Nanobody design against an LPS-assembly lipoprotein from Hyphomicrobiales

The site on this LPS-assembly lipoprotein posed a problem of mixed chemistry. Aliphatic side chains from helices and strands lay among acidic and basic groups, next to a small polar loop and the end of the chain. A nanobody had to cover the nonpolar surface while accommodating the charges around it. All structures and effects on binding described here came from prediction, and none from a laboratory test.

Target sequence: MALAVALAAAAMAGGCLQPLYAENTRSITGGSIKDTLKEVEIPEIKGLIGHYLRNELVFELDGGAEADRARRLKFNANISESIEVVTVDYANGRADSAILIATATWTLTETGSGTIVSKGTNVVRAPYERSSQRFATVRAARDAQIRAAKNLATLIRGQMAADLVAG

Starting nanobody: DVQLVESGGGVVQPGGSLRLSCVASGYSISRAVMGWYRQAPGKEREKVAHIDHRGDTEYADSAKGRFTISRDESKNTVYLQMNSLRPEDTAAYYCRALRYRTLPVYWGQGTLVTVSS

This is the structural model for those sequences.
């Protein structure tokens, strides 16, 4: 008799249990914001960094697949890039250090009305080594562009999420 | 429920001024993109001005320099100060709220502005 009562009390107490480690019951990126971010259309973005950025954003916002449906939001971005040479050694033909600097100016707008719901300007820097071997330099520059695009995507998604949480 | 109630419309002579008010209830205007739209007879509804959660404003070209959107969070109210009014500003003026998170849209019922001699 006492054991049955204790089990019933434990069951009622256990009904309020929130596994703190396994499932975060409060998340800024909760389901409604995740669903809103799936409503973002991401058109082609000019340039090689723009191409990588678009692919990263599609993956981060929509899980890697585009649905054939009307989208409530439209992303637009303009990417500029420059290279800053940090180290040069002409006498020995040795490699330079370089920094790729990528700047994204972007908006997220409500389709139809044109209302800006999020916007920003983000700058990332991606260092790479330049080598007397031409193919190694091309690969290093490409890797820097990909790293820059991934970093931009992270910053942009974070700002979008922050603005959407404001409500 | 979110409700938006506009007021302050009326008849005014060219060159005059009006201040429109939009009182929101059911949520804070600081958590939305608030806007004013207008619709003249026989025309499509068009944007006039927006103010976002950061206080950043945006104006249609027809409104720049003459109209000012502002807000008073303590009264949960958005304003449109309209100066140097012209007959082409004659329209029904509507308040719009775009809430963040899932982006639902709410409209007021409108207030009429008539600019005539």
């Amino acid at each position: 008799m006492a054991l049955a009562v204790a089990l019933a009390a434990a069951a009622m107490a256990g009904g309020c249990l929130q596994p703190l480690y396994a499932e975060n019951t409060r998340s800024i990126t909760g389901g409604s914001i995740k669903d809103t971010l799936k409503e973002v259309e991401i058109p082609e973005i000019k340039g090689l960094i723009g191409h990588y950025l678009r692919n990263e954003l599609v993956f981060e916002l929509d899980g890697g697949a585009e649905a054939d449906r009307a989208r409530r939001l439209k992303f637009n971005a303009n990417i500029s890039e420059s290279i800053e040479v940090v180290t040069v050694d002409y006498a020995n033909g040795r490699a330079d250090s370089a920094i790729l600097i990528a700047t994204a100016t972007w908006t997220l707008t409500e389709t139809g009305s044109g209302t800006i719901v999020s916007k920003g300007t983000n700058v990332v820097r991606a260092p790479y080594e330049r080598s007397s071997q031409r193919f190694a330099t091309v690969r290093a520059a490409r890797d820097a562009q990909i790293r820059a695009a991934k970093n931009l995507a992270t910053l942009i998604r974070g700002q979008m999420a922050a603005d959407l949480v404001a409500g | 429920d979110v409700q938006l109630v506009e007021s302050g419309g009326g008849v005014v002579q060219p060159g005059g001024s009006l201040r429109l008010s939009c009182v929101a209830s059911g949520y804070s205007i600081s958590r939305a993109v608030m806007g004013w739209y207008r619709q003249a007879p026989g025309k499509e509804r068009e944007k006039v001005a927006h103010i976002d959660h950061r206080g950043d404003t945006e104006y249609a070209d027809s409104a720049k320099g003459r109209f000012t959107i502002s807000r008073d969070e303590s009264k949960n109210t958005v304003y449109l100060q309209m100066n140097s009014l012209r007959p082409e500003d004659t329209a029904a003026y509507y308040c719009r709220a775009l809430r963040y998170r899932t982006l639902p849209v709410y409209w007021g019922q409108g207030t009429l502005v008539t600019v005539s001699s």

Numbering runs sequentially along each chain and follows no antibody scheme. At the start, the binder's CDR1 touched the target's Thr115 and terminal Gly167, and CDR2 formed salt bridges with Asp163 and Lys119. CDR3 reached from the target's Glu110 across Val117 and Leu164 to Ile33, Thr36 and Leu73. All mutations were in the binder, and each variant was built from and compared with the incumbent, the best design up to that point.

Variant 1. The D52T, R54Y, Y100L and R101D variant was predicted to be less able to bind the target, and it had no reliable pose. Binder Asp52 had made no steady contact, but Arg54 had paired with target Asp163, and Tyr100 and Arg101 had covered the surface around target Leu164. Losing a salt bridge while adding an acid near nonpolar residues may have hurt, although no mutation was isolated.

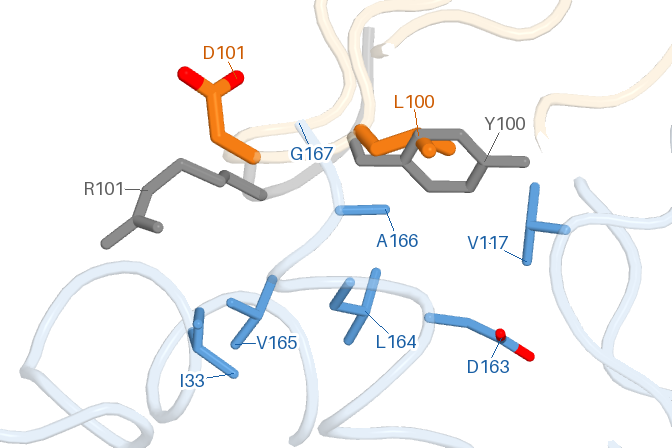
R101D and Y100L overlaid on the earlier pose near target Ile33, Val117 and Leu164, with old side chains gray, new ones orange and target residues blue. These views use one predicted model apiece and draw its polar contacts as dashes; the text follows the consensus of the predictions, so the two can differ.

Variant 2. H53N with R101E was probably a far worse binder, according to the model. In CDR2, His53 had hydrogen-bonded to target Asp163 and rested against Ala166, while Arg101 in CDR3 had lain against target Ile33 and Gly167. No dependable pose emerged, so the smaller side chain at 53 and the charge reversal at 101 both remained suspects.

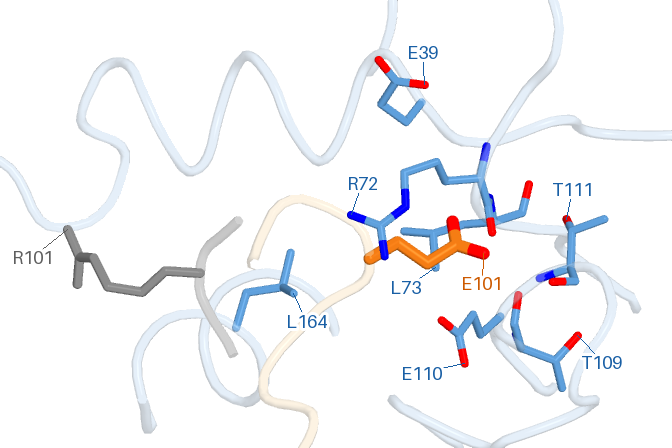
R101E overlaid on the earlier pose, with target Glu39, Arg72 and Leu164.

Variant 3. The computed outcome of D56K and Y100R for engagement of the target was a large loss. Lys56 put a positive charge where the binder had paired with target Lys119, and Arg100 put another where a ring had covered target Val117 and Leu164. Either could have been unfavorable, but the placement was too uncertain to tell.

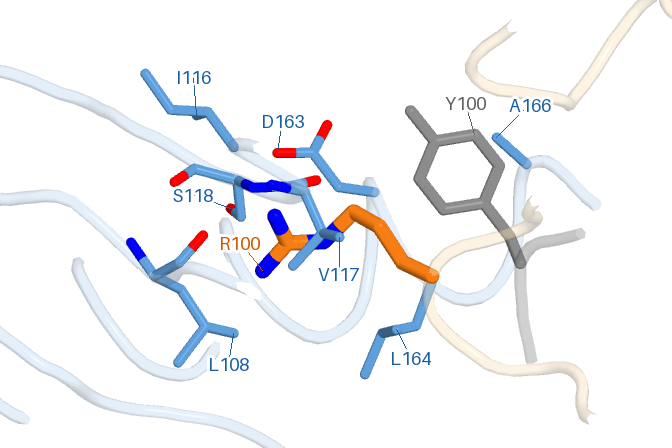
Y100R overlaid on the earlier pose, with target Val117, Asp163 and Leu164.

Variant 4. With R101Q and P104A, the binder was predicted to hold the target more firmly, and this variant became the incumbent. Gln101 kept the contact with target Ile33 and the backbone hydrogen bond to Thr36, but lost those with Gly167 and Leu164. Ala104 gave up proline's faint contact with target Arg72. As the pose shifted, binder Leu103 settled against Arg72 and Thr102 lost its backbone bond to it. CDR3 may have seated better, but neither mutation could be credited alone.

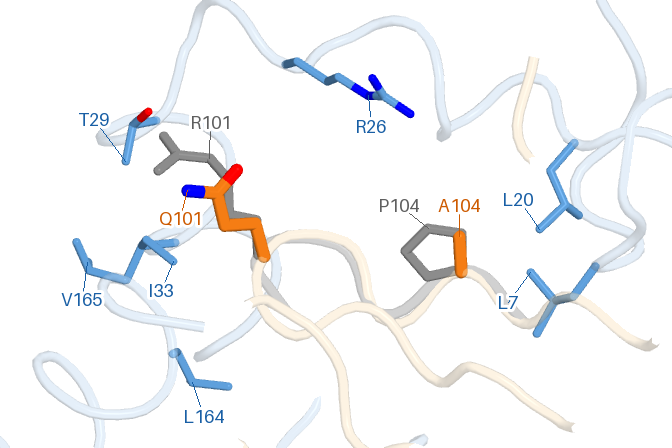
R101Q and P104A, with the old binder overlaid on the new pose near target Thr29, Ile33 and Leu164.

Variant 5. E58Q seemed to enhance the modelled affinity and was carried forward. This CDR2 residue lay against target Ile116 both before and after, so the contacts did not explain the gain. A neutral amide may have been cheaper to bury there than a carboxylate.

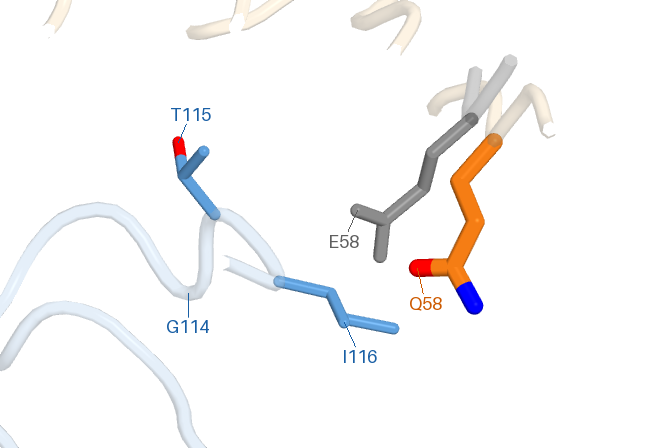
E58Q beside target Gly114, Thr115 and Ile116.

Variant 6. Versus the incumbent, Y100L was predicted to bind worse. Leucine still touched target Val117, Leu164 and Gly167, but the pose moved, and both it and binder His53 lost contact with Ala166. With these neighbors, the smaller side chain apparently filled the space less well than tyrosine.

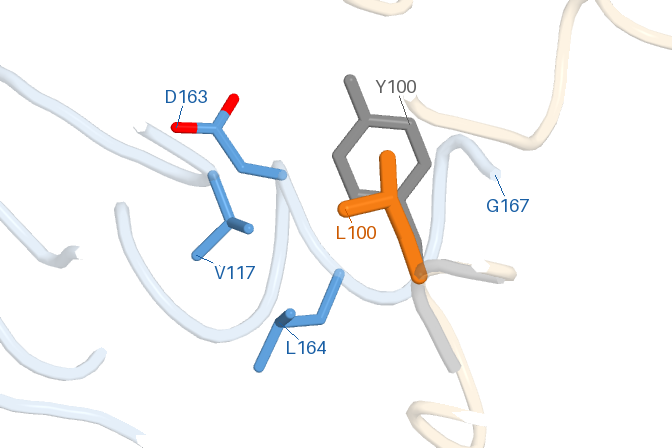
Y100L, with the old binder overlaid on the new pose near target Val117, Leu164 and Gly167.

Variant 7. H53N, D56V, L103F and V105I together were expected to leave the binder much less able to bind. They altered the CDR2 partners of target Asp163 and Lys119, and put a ring where Leu103 had fitted among target Thr36, Glu39, Arg72 and Leu73. Binder Val105 had only grazed the target. Lost polar bonds or crowding were plausible causes, with no trustworthy pose to decide between them.

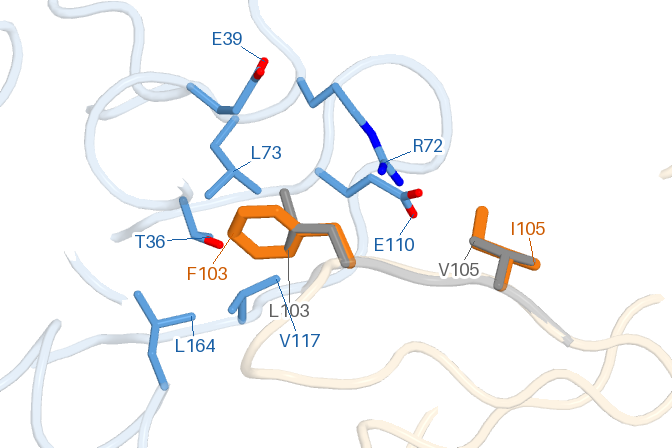
L103F and V105I overlaid on the earlier pose, with target Thr36, Arg72, Leu73 and Glu110.

Variant 8. Q58K with T102Y probably made a much poorer binder in the prediction, which gave no settled pose. Lysine brought a charge back beside target Ile116, while tyrosine added bulk at a CDR3 position that had only brushed target Thr36 and Arg72. Their effects could not be separated.

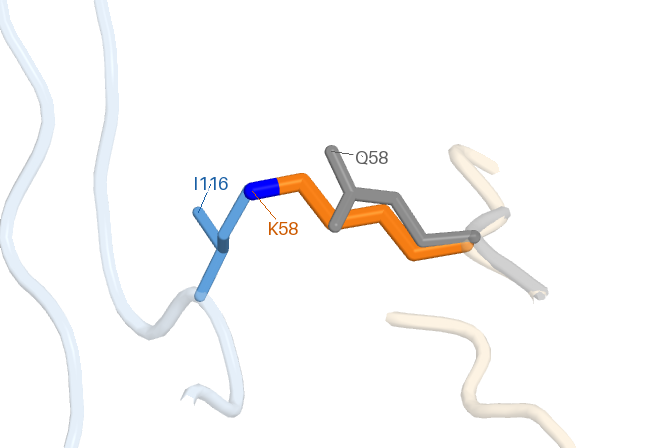
Q58K overlaid on the earlier pose, with target Ile116.

Variant 9. The predicted outcome of V33H was a large loss of engagement. In CDR1, valine had rested on target Thr115, whereas histidine lay against Val117. Binder Arg31 lost target Gly167, framework Tyr37 lost its hydrogen bond to Thr115, and framework Lys47 switched from the Gly114 backbone to Thr115. The imidazole may have competed for room with binder Tyr100, which also lay on Val117.

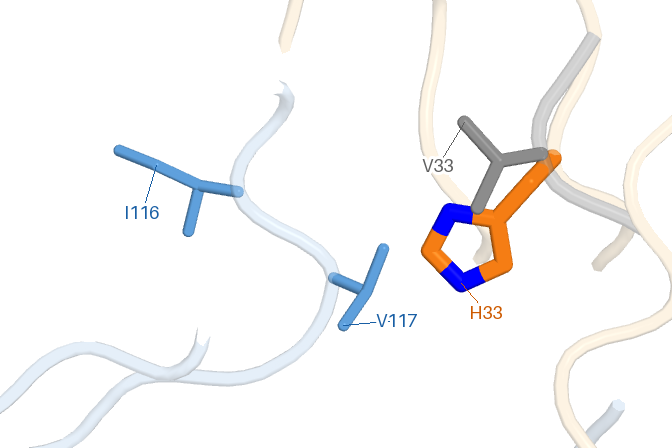
V33H, with the old binder overlaid on the new pose near target Ile116 and Val117.

Variant 10. With R31Q, L98I, Y100E and L103Y, the modelled binder held the target far less firmly and could not be placed reliably. Arg31 had touched target Gly167, Leu98 had covered Glu110 and Thr115, and Leu103 had sat against Leu73. A glutamate facing target Val117 and Leu164 was a likely liability, though it was not tested alone.

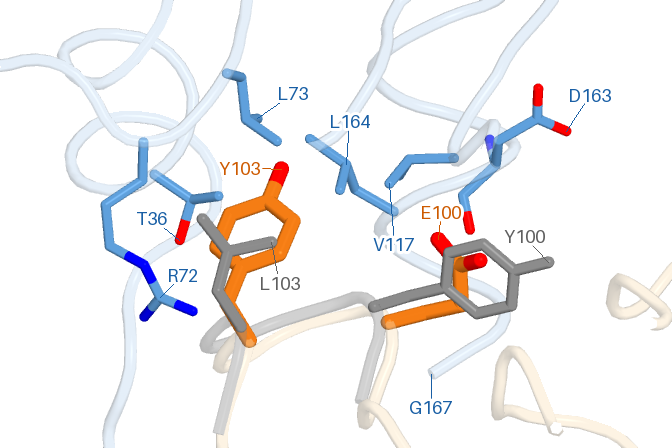
L103Y and Y100E overlaid on the earlier pose, with target Leu73, Val117 and Leu164.

Variant 11. T102S seemed to leave the computed affinity about intact, and the incumbent stayed. Threonine had made only glancing contact with target Thr36 and Arg72, and serine instead formed a backbone hydrogen bond to target Ser27. The methyl group apparently contributed little.

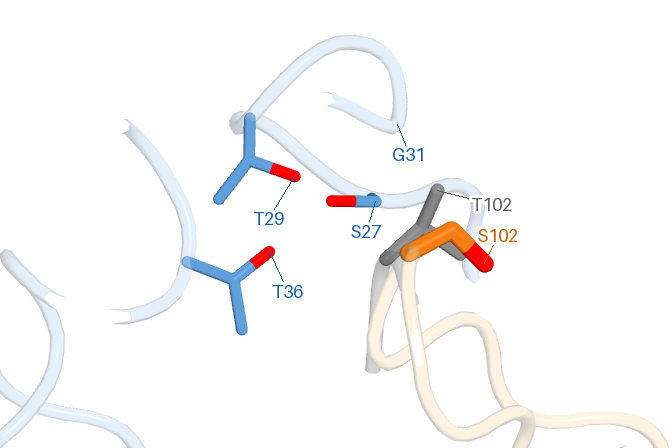
T102S, with the old binder overlaid on the new pose near target Ser27 and Thr36.

Variant 12. Versus the incumbent, the combination of A32L, V33H, Y100L and Q101R was predicted to bind better, and it took over. Leu32 just reached target Gly167, His33 moved from Thr115 to Val117 and Gly167, and Leu100 gave up Ala166 but bonded backbone to backbone with Gly167. Arg101 kept target Ile33 and Thr36 and lay against Leu164, dropping the Gly167 contact and Leu164 backbone bond that Gln101 had by then acquired. Binder Gln58 gained a hydrogen bond to the Ile116 backbone and Lys47 one to Thr115, while Arg31 and Tyr37 lost their contacts. V33H and Y100L had each fared worse alone, so the smaller leucine may have made room for histidine, although the other two mutations could also have contributed.

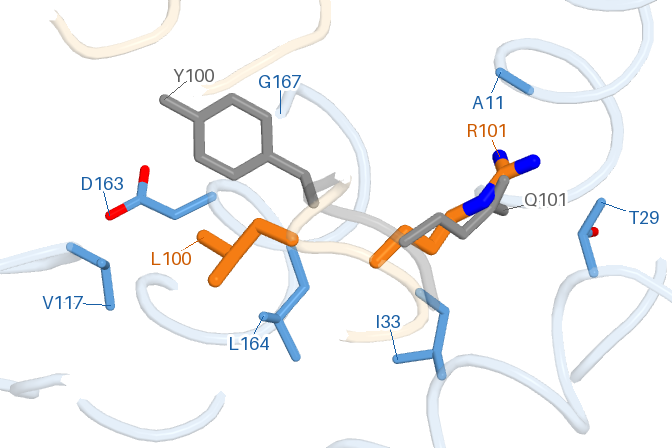
Q101R and Y100L, with the old binder overlaid on the new pose near target Ile33, Val117, Leu164 and Gly167.

Variant 13. The L100F and R101D variant was predicted to be far less able to bind, with no credible pose. It returned a ring to the patch at target Val117 and replaced the long arginine lying on target Ile33 and Leu164 with a short acid. Either change might have disturbed CDR3.

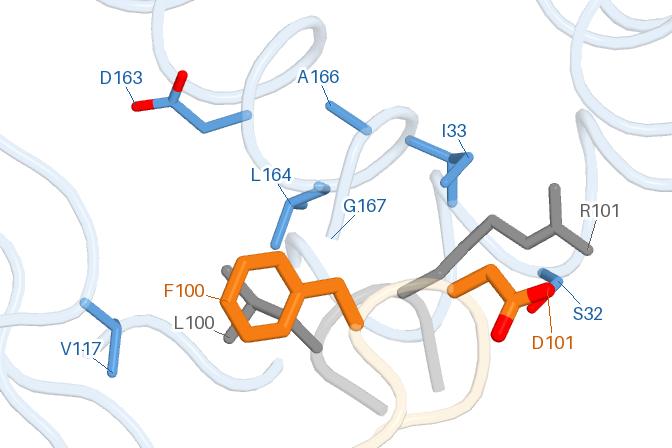
R101D and L100F overlaid on the earlier pose, with target Ile33, Val117 and Leu164.

Variant 14. L32Q, H50S, R96K and R99E gave what was probably a far worse binder by computation. Leu32 and Arg99 had only skimmed target Gly167, but His50 had covered Thr115, and Arg96 had formed a salt bridge with Glu110 despite the nearby positive charge of target Arg72. Serine and lysine may have preserved these contacts poorly, though the pose was too uncertain to show it.

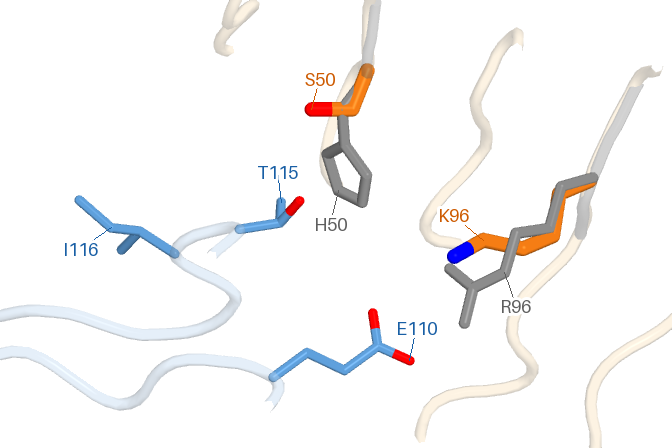
R96K and H50S overlaid on the earlier pose, with target Glu110, Thr115 and Ile116.

Variant 15. The modelled outcome of L98V was a large loss. This CDR3 leucine had lightly touched target Arg72, Glu110, Val117 and Gly167, and valine reached only Glu110. The pose shifted, separating binder His33 from Gly167, Lys47 from Thr115 and Arg101 from Ile33. New contacts, including a salt bridge from framework Arg45 to target Glu23, did not compensate. Leucine may have acted as a spacer that positioned its neighbors.

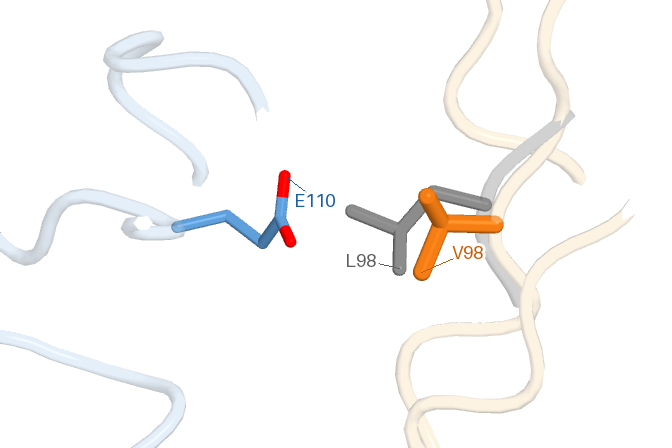
L98V, with the old binder overlaid on the new pose near target Glu110.

Variant 16. With L100F alone, the binder was expected to hold the target much less firmly. The ring kept target Val117 and Leu164 and reached Leu108, Ser118 and Asp163, but lost Gly167 and its backbone bond. In the altered pose, binder His33 and His53 also left Gly167, and Arg101 left Ile33. Since tyrosine had suited the Val33 background, a ring here seemed to be a problem mainly alongside His33.

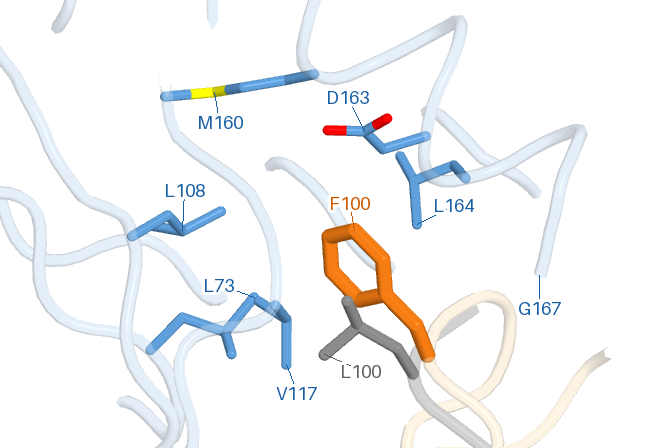
L100F, with the old binder overlaid on the new pose near target Leu108, Val117 and Leu164.

Variant 17. R54Y with Q58Y seemed to diminish the predicted affinity sharply. Tyr54 traded the salt bridge with target Asp163 for slight contacts, and Tyr58 had no steady hold on Ile116. The binder shifted, and His33 and Leu100 lost target Gly167, although Arg31 regained it. Both rings removed polar bonds, so either could have been responsible.

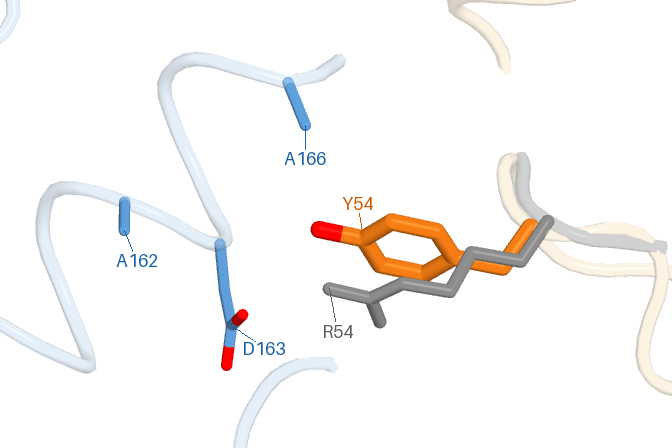
R54Y, with the old binder overlaid on the new pose near target Ala162, Asp163 and Ala166.

Variant 18. Versus the incumbent, the Q58L, R96Y, L98N and L100G variant was predicted to bind far worse and had no reliable pose. It removed the side chains bonded to target Ile116 and Glu110, along with both leucines near Val117. The loss probably reflected several of these changes.

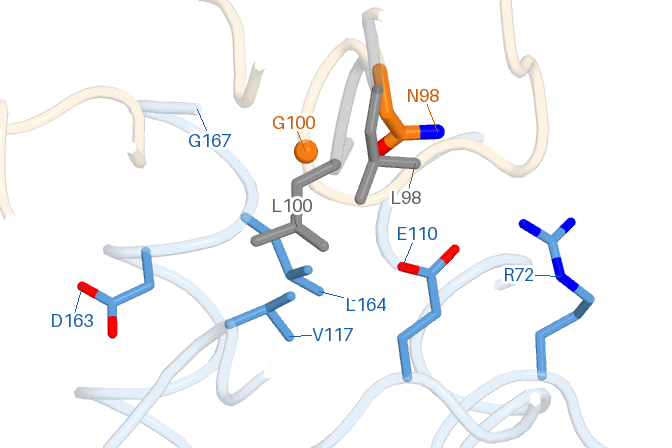
L100G and L98N overlaid on the earlier pose, with target Glu110, Val117 and Leu164.

Variant 12 was the best design overall, with a confidently modelled interface and much better predicted binding than the start. It carried A32L, V33H, E58Q, Y100L and P104A, with position 101 returned to arginine.

Final nanobody: DVQLVESGGGVVQPGGSLRLSCVASGYSISRLHMGWYRQAPGKEREKVAHIDHRGDTQYADSAKGRFTISRDESKNTVYLQMNSLRPEDTAAYYCRALRLRTLAVYWGQGTLVTVSS

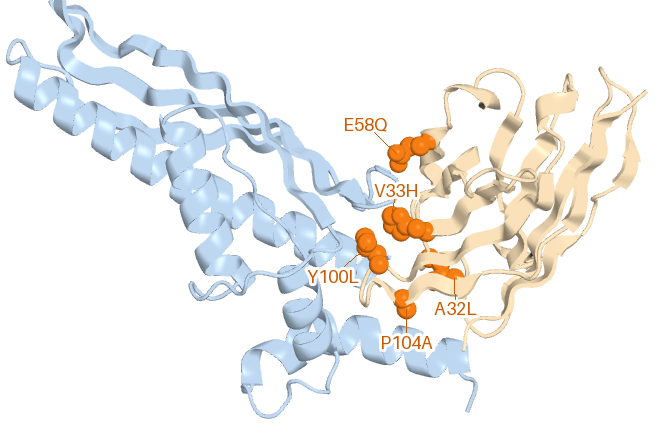
The final complex, with the target pale blue, the binder pale orange and side chains that differ from the start as orange spheres.

The predictions favored a close nonpolar fit over target Val117, Leu164 and Gly167, supplied by binder His33 together with Leu100 and supported by Leu98. The best design also had Arg101 on target Ile33 and Leu103 against Leu73, with backbone bonds to Thr36 and Arg72 respectively. Around this core, neutral Gln58 was preferred to glutamate at target Ile116. Binder Arg54 and Arg96 paired with Asp163 and Glu110, Lys47 and His50 met Thr115, and His53 lay on Ala166, although none of these was mutated alone. Position 102 accepted either threonine or serine.

The predictions argued against shortening Leu98 and against combining His33 with an aromatic residue at 100. Charges at 100, acids at 101 and replacements of the salt-bridging residues appeared only in poorer variants, but always with other mutations. Above all, the models favored choosing positions 33 and 100 together, since substitutions that were unfavorable singly belonged to the best combination.